# Designing a Minibinder Against a Paenibacillaceae Deaminase

The target is a deaminase from Paenibacillaceae.

Target sequence: MEFGWVTTRAVDPIKDKVLLESAAKYKGKLLNKVLNSVKGNFCYSSVELDVKLPKDEYYAHSQVTKHSGNPNIKDISEYPENPVFNATDAPNSRGRETLRDDDTEYKILNNIAKDLGDKPDVKGKITLFTEKDTCGSCNYLISKFKEKYPNIEVEVVHNRGVEITPIK

Starting binder, the first baseline: QRFYSRRSRRVLRKAKRIAREYKRKNPMDEKDIDRLIEYFQRILEEKGFSDKEIVDMLLDVLAELQQ

Modelled complex:
Amino acid sequence: MEFGWVTTRAVDPIKDKVLLESAAKYKGKLLNKVLNSVKGNFCYSSVELDVKLPKDEYYAHSQVTKHSGNPNIKDISEYPENPVFNATDAPNSRGRETLRDDDTEYKILNNIAKDLGDKPDVKGKITLFTEKDTCGSCNYLISKFKEKYPNIEVEVVHNRGVEITPIK
Amino acid sequence: QRFYSRRSRRVLRKAKRIAREYKRKNPMDEKDIDRLIEYFQRILEEKGFSDKEIVDMLLDVLAELQQ
Repeated sequence: MEFGWVTTRAVDPIKDKVLLESAAKYKGKLLNKVLNSVKGNFCYSSVELDVKLPKDEYYAHSQVTKHSGNPNIKDISEYPENPVFNATDAPNSRGRETLRDDDTEYKILNNIAKDLGDKPDVKGKITLFTEKDTCGSCNYLISKFKEKYPNIEVEVVHNRGVEITPIK
Repeated sequence: QRFYSRRSRRVLRKAKRIAREYKRKNPMDEKDIDRLIEYFQRILEEKGFSDKEIVDMLLDVLAELQQ
């Protein structure tokens, strides 16, 4: 049963050229330690809504909790101290149940909801580009997002677990 | 988790002091800053900090160096 309209697909390098270029530009703002993380995930989102937000592009990395004063990434989606949507438990890479509050989608969707506020009638589309296809807790999170914003389409585009090359 | 341990805070303060002193004594371009950040990274890894702690501390030190 599909709850809300969520589509998931692999990236198409021709169709998604602009998406990939935008994602690579934002990824390029990160430190080498972050970029070289074996277990990290990078996620970029474009937001096209019928209301105006402070920004229409979001990005996050699983290893980055907050910008910590770094001017290059002050706009990164940080760990939500007062989340609109709670994190859920799900297996990590070792099979252990862990609270999935580091997931890039968790950070991004909570940051979008914080900026958007209580506007359940808003229409539009959010495209989430993610390097890794890790949607267990992501599906539940997106369903909660769609409950609050039923008229926003959410599309997930994954890169089959392959890291994109950052543009510096 | 958003909280630094007391050990992490102490190490971070020392790293920032060393970074400020080094910068005062040496003109630094972006490559010099990258090398210093990589140096701190190796030390933090040797001390057994988690990857998230290391990233958080390196971002803080980098902000100090770019003032």

The complexes here are computer models, and every binding outcome is a prediction drawn from them, not a measurement.

## 1. D56E + L59F

The D56E + L59F variant's predicted binding to the target falls far short of the baseline. Both positions lie on the binder's third helix. In the baseline, L59 packs against the target's L31 and I73, while D56 only grazes K66 and S68. The variant has no reliable modeled placement, so its new contacts cannot be read. Both new side chains are larger, which may crowd the site, but the pair cannot be separated. The baseline stays.

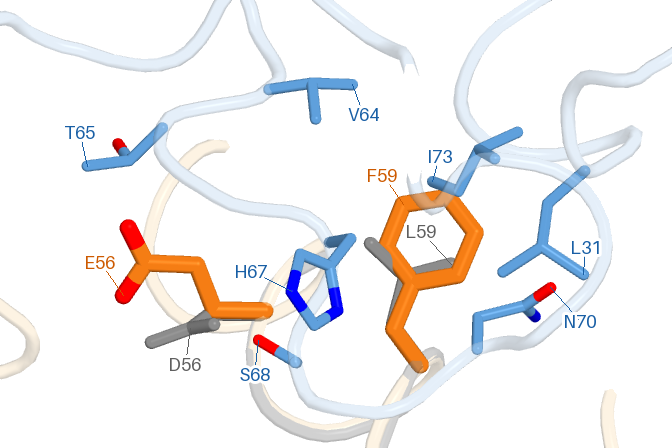
Close-up of L59F and D56E, with the variant laid onto the earlier design's pose: old side chains gray, new ones orange, and target residues including L31, T65 and I73 blue. Dashes in these pictures mark polar contacts in a single prediction; the text counts only contacts that most of the models share.

## 2. L62Y

Consider L62Y, also on the third helix. Relative to the baseline, the predicted affinity of this binder for the target is raised. L62 packs on the target's L31 and N70; Y62 touches only N70, and lightly. The gains appear elsewhere: binder D34 now packs on K33, L58 on V34 and L59 on V64. Those neighboring contacts, rather than the tyrosine's own, may account for the improvement. L62Y is carried forward.

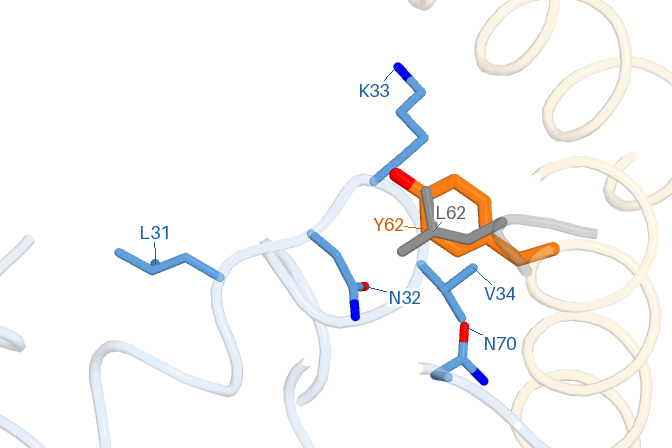
Close-up of L62Y beside target residues L31, N32, K33, V34 and N70.

## 3. K52R + D60N

Flagging K52R + D60N: probably looser than the baseline. K52, on the third helix, packs on the target's D102 and forms a salt bridge with it; D60 brushes S68. With the substitutions, the model finds no dependable pose. Arginine keeps the positive charge at 52, whereas asparagine removes the negative charge at 60, so the lost charge may matter. The pairing leaves that unproven, and the baseline is unchanged.

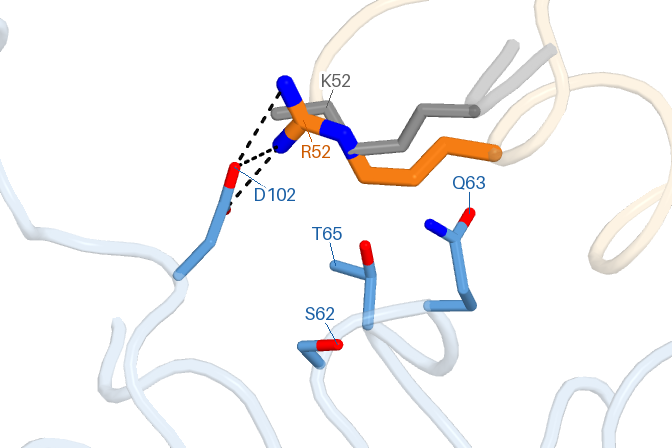
Close-up of K52R beside target residues S62, Q63, T65 and D102.

## 4. Q66M

For Q66M, the model expects binding to fall sharply. Q66 sits near the end of the third helix, where it lightly touches the target's N70 and P71. Methionine there leaves the complex without a trustworthy pose. Losing the polar amide beside polar N70 is a plausible cause, although such slight contacts do not explain so large a drop. The baseline keeps Q66.

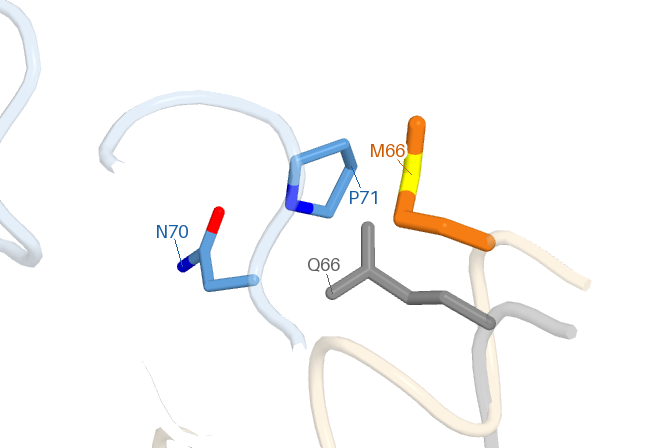
Close-up of Q66M beside target residues N70 and P71.

## 5. R2D + K52R

Per the model, R2D + K52R probably impairs recognition of the target. R2, in the binder's leading loop, packs on the target's Y79 and forms salt bridges with D101 and D102. D2 merely grazes K66. R52 lightly touches D102 and its neighbors, where K52 had a salt bridge. Binder Q41 and L58 gain packing on K33, but D34 loses its own there and L58 leaves V34. Placing a negative charge at position 2, near two target acids, is a likely liability, though K52R may contribute. Neither substitution is kept.

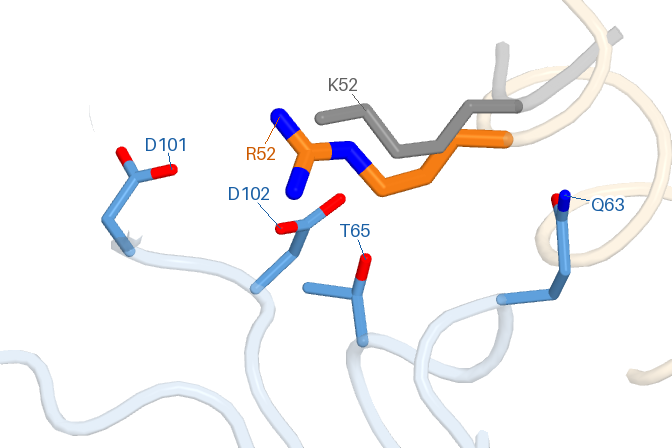
Close-up of K52R beside target residues Q63, T65, D101 and D102.

## 6. R2Y + K52M

The R2Y + K52M variant's predicted binding to the target is much weaker than the baseline's. R2 and K52 both form salt bridges with target acids: R2 with D101 and D102, K52 with D102. The substitutions remove both positive charges, and no confident arrangement of the complex emerges. Losing that charge pairing is the simplest inference, but the variant cannot say which position matters more. The baseline retains both residues.

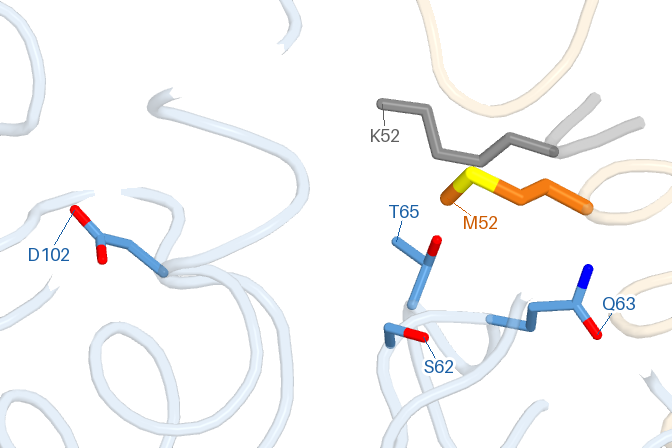
Close-up of K52M beside target residues S62, Q63, T65 and D102.

## 7. R2K + D51E

Consider R2K + D51E. Relative to the baseline, the predicted affinity for the target is raised. The contacts do not explain why. R2 gives up its packing on the target's Y79 and its salt bridges with D101 and D102, while K2 only brushes Y79 and E81. On the third helix, D51 had no steady target contact; E51 lightly touches V38, K39 and Q63. Both substitutions preserve charge, and neither can be credited alone. Both join the baseline.

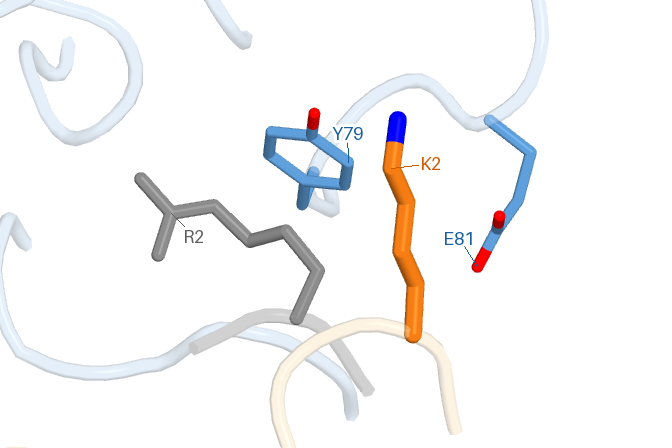
Close-up of R2K beside target residues Y79 and E81, with the old binder laid onto the new pose.

## 8. D56N

Flagging D56N: probably looser than the baseline. Locally, this is surprising. D56 hydrogen-bonds to the side chain and backbone of the target's T65; N56 keeps those bonds, adds one to the backbone of Q63, and packs on T65. Elsewhere, however, binder D34 and E38 stop packing on K33, and V55 leaves V38. Those losses may outweigh the local gain, even though E51, Q41 and L59 pick up new contacts. D56 stays in the baseline.

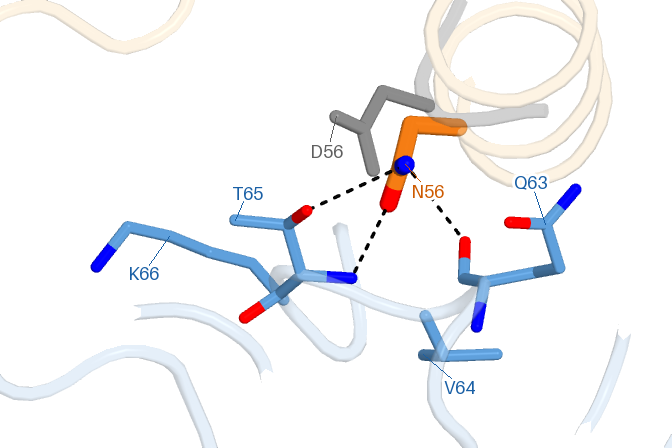
Close-up of D56N beside target residues Q63, V64, T65 and K66.

## 9. D56E

For D56E, the model expects binding to fall sharply. The baseline's D56 hydrogen-bonds to T65 of the target, through both its side chain and its backbone. E56 carries the same charge on a longer side chain, yet the complex loses any reliable pose. Since charge is preserved, the extra length is the likelier problem. The baseline still carries D56.

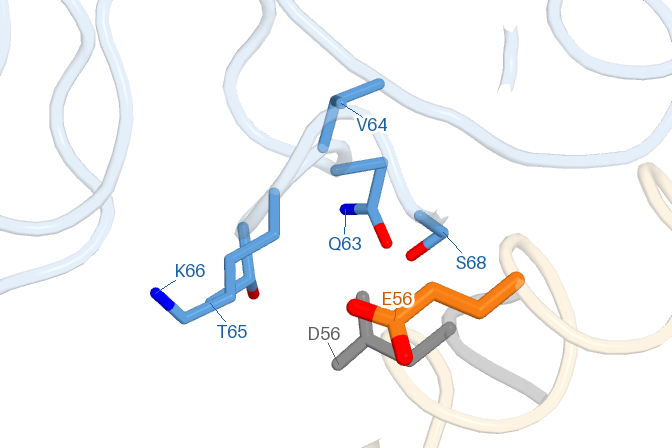
Close-up of D56E beside target residues Q63, V64, T65, K66 and S68.

## 10. Q66L

Per the model, Q66L probably impairs recognition of the target, and severely. In the current baseline, Q66 makes only light contact with the target's N70. Leucine is similar in bulk but has no polar group, and the model cannot place the resulting complex with confidence. As with methionine, lost polarity is a reasonable suspect, though the faint starting contact does not account for the size of the effect. Q66 remains.

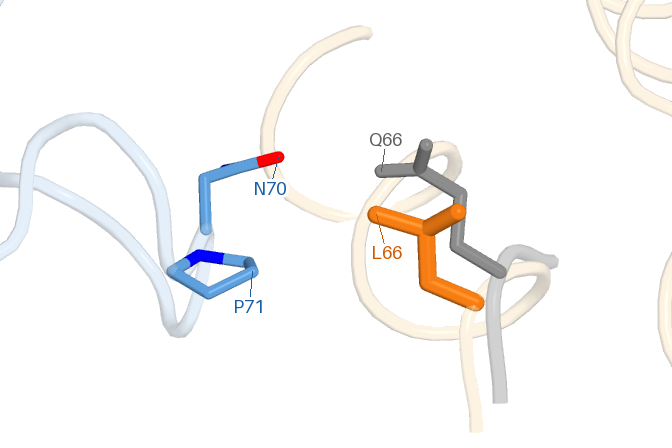
Close-up of Q66L beside target residues N70 and P71.

## 11. Q66A

The Q66A variant's predicted binding to the target drops far below the baseline's. Alanine removes most of the side chain, including the amide that sits near the target's N70. Again, no dependable pose results. Methionine, leucine and alanine differ in size but all lack glutamine's polar group, which makes polarity the most consistent inference at this position. The baseline is unchanged.

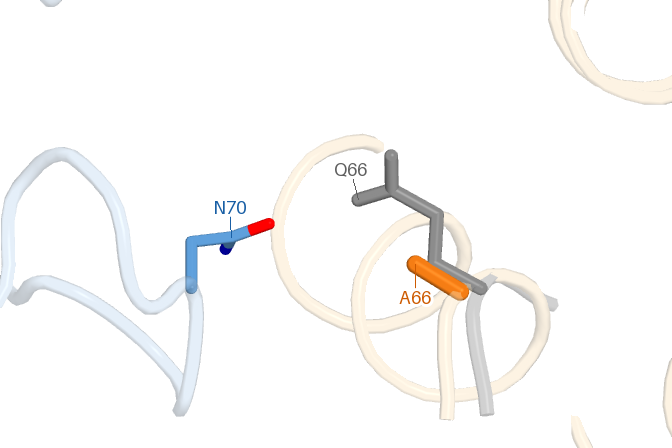
Close-up of Q66A beside target residue N70.

## 12. Y62V

Consider Y62V. Relative to the baseline, the predicted affinity for the target is greatly lowered. Y62 now packs on the target's N32 and V34, a fuller contact than when it was first introduced. Valine is much smaller and has no aromatic ring, and the variant yields no confident pose. The lost contact surface probably matters, in keeping with the earlier preference for tyrosine over leucine. Y62 stays.

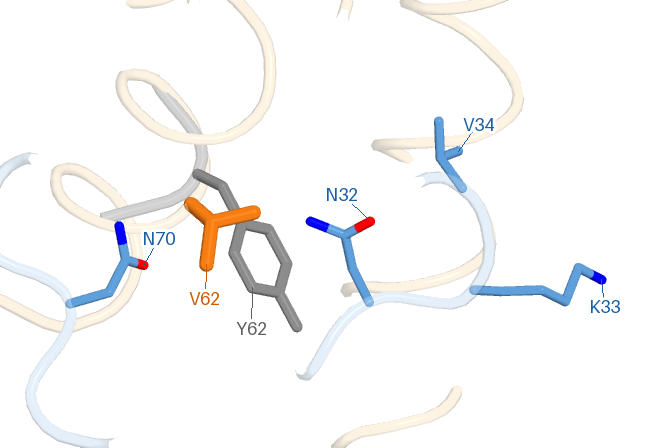
Close-up of Y62V beside target residues N32, K33, V34 and N70.

## 13. D34N

Flagging D34N: probably far looser than the baseline. D34 lies on the binder's second helix and packs on the target's K33. Asparagine is nearly the same size but uncharged, and the model no longer settles on a reliable complex. The likely reason is the loss of a negative charge beside a lysine. The baseline keeps D34.

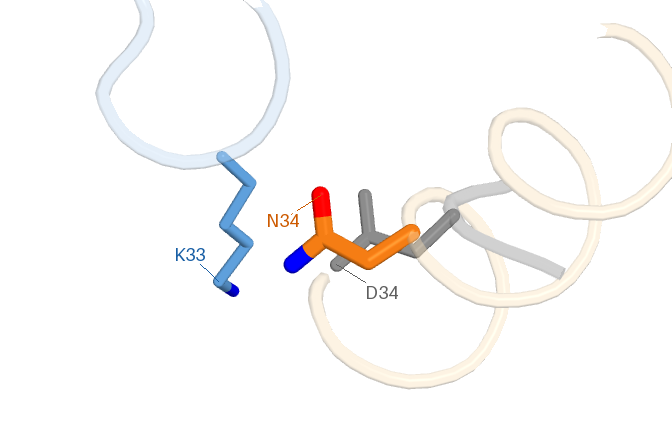
Close-up of D34N beside target residue K33.

## 14. A63G

For A63G, the model expects binding to rise. A63, on the third helix, packs on the target's G69 and N70. G63 has no side chain to pack, but its backbone hydrogen-bonds to N70. Nearby, Q66 gains a hydrogen bond to N70 and packing on P71, while Q67 bonds to the backbone of G69. K52 loses its packing and salt bridge with D102. Removing the methyl group may allow a closer fit around N70. A63G enters the baseline.

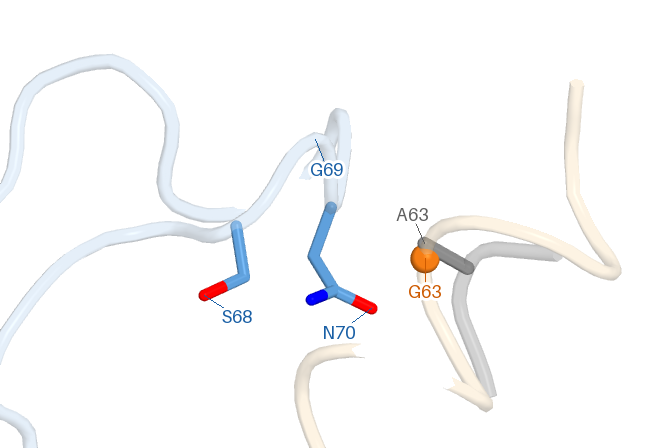
Close-up of A63G beside target residues S68, G69 and N70.

## 15. L59K + Q67N

Per the model, L59K + Q67N probably impairs recognition of the target, by a wide margin. L59 packs on the target's V34, L35, V64 and N70, and its backbone hydrogen-bonds to N70. Q67, just past the third helix, bonds to the backbone of G69. The variant has no trustworthy pose. Putting a charged lysine among nonpolar target residues is probably costly, but Q67N could also contribute. Neither is adopted.

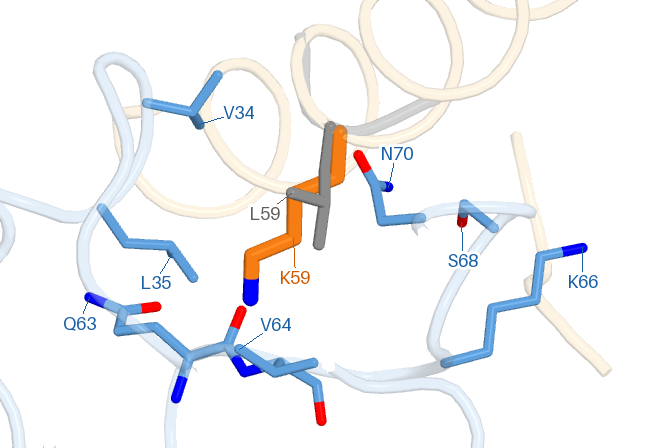
Close-up of L59K beside target residues including V34, L35, V64 and N70, with the variant laid onto the earlier design's pose.

## 16. V55W + G63D

The V55W + G63D variant's predicted binding to the target is far below the baseline's. V55 packs on the target's V38, and the backbone of G63 hydrogen-bonds to N70. Both replacements are much larger, and aspartate also adds charge; the model finds no confident placement. Crowding is a fair inference, but the two positions cannot be judged separately. V55 and G63 stay in the baseline.

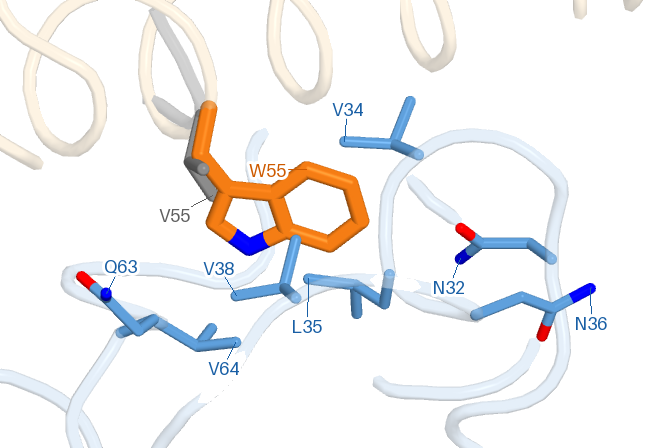
Close-up of V55W beside target residues including V34, V38 and Q63, with the variant laid onto the earlier design's pose.

## 17. K2R

Consider K2R. Relative to the baseline, the predicted affinity for the target is lowered. K2 now packs on the target's Y79 and D101 and forms salt bridges with D101 and D102. R2 keeps only the packing on Y79, and binder K52 loses its hydrogen bond to T65. Both side chains are positively charged, so charge alone does not explain the result; the lost pairings may. The baseline retains K2.

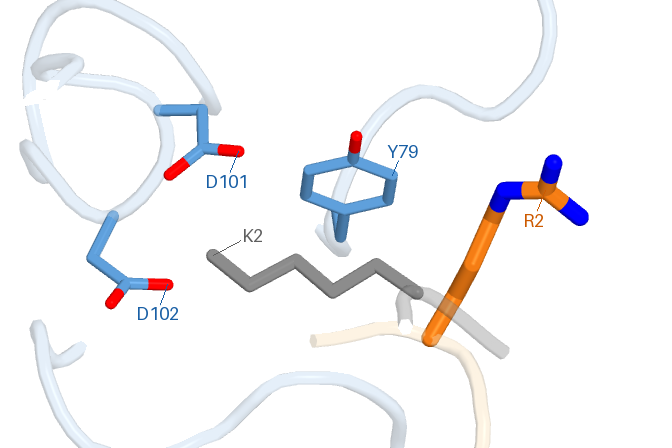
Close-up of K2R beside target residues Y79, D101 and D102.

## 18. K52Q + L58F

Flagging K52Q + L58F: probably far looser than the baseline. K52 packs on the target's Q63 and hydrogen-bonds to T65, while L58 packs on V34. After the substitutions, no reliable pose remains. Glutamine removes a positive charge and phenylalanine adds bulk, and either change could be harmful. The contacts do not separate them. The baseline keeps K52 and L58.

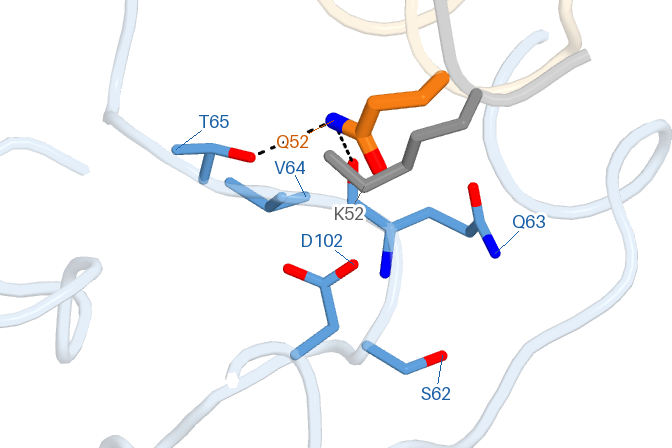
Close-up of K52Q beside target residues S62, Q63, V64, T65 and D102.

## 19. E38D + D56N

For E38D + D56N, the model expects binding to rise. On the second helix, D38 keeps the salt bridge with the target's K33 but loses E38's packing. N56 hydrogen-bonds to T65 and to the backbones of Q63 and T65, and packs on T65. K52 regains its packing and salt bridge with D102, and Y62 packs on K33, while K2 loses contacts with Y79 and D101. The added hydrogen bonds may help, but D56N fared worse alone in an earlier baseline, so the credit remains shared. Both substitutions are carried forward.

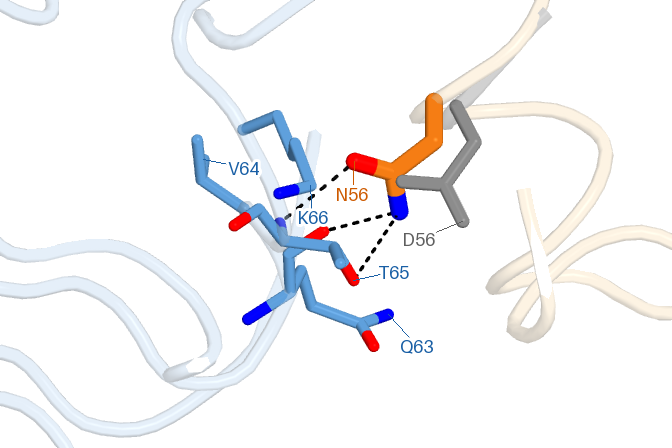
Close-up of D56N beside target residues Q63, V64, T65 and K66.

## The final design

The last baseline is the best design overall, with predicted binding far better than the starting binder's. It carries R2K, E38D, D51E, D56N, L62Y and A63G.

Final binder sequence: QKFYSRRSRRVLRKAKRIAREYKRKNPMDEKDIDRLIDYFQRILEEKGFSEKEIVNMLLDVYGELQQ

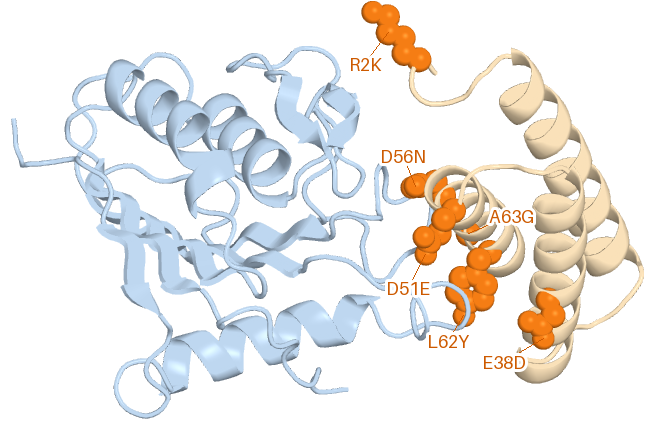
The whole final complex, with the target pale blue, the binder pale orange, and the side chains that differ from the start shown as orange spheres.

## What this target wants from a binder

The predictions favor a third helix that meets the target's loops with a mix of nonpolar and polar side chains. L58 and L59 pack around the target's V34, L35 and V64, and V55 packs on V38. Replacing these with bulkier or charged residues coincided with large losses, though always alongside another substitution. Position 62 favors a large aromatic: tyrosine outranks both leucine and valine.

Around the target's N70, the predictions favor glycine at 63 and glutamine at 66. Every nonpolar replacement tried at 66 is strongly disfavored. At 56, a short polar side chain suits T65; glutamate does poorly, while asparagine's value seems to depend on its surroundings.

Charge needs to complement the target. Acidic residues at 34 and 38 suit K33, and removing the charge at 34 is heavily penalized. Lysine at 52 suits D102, and no replacement tried there succeeds, though each came with a partner. At position 2, lysine is preferred to arginine, while an acidic or uncharged residue looks risky near D101 and D102.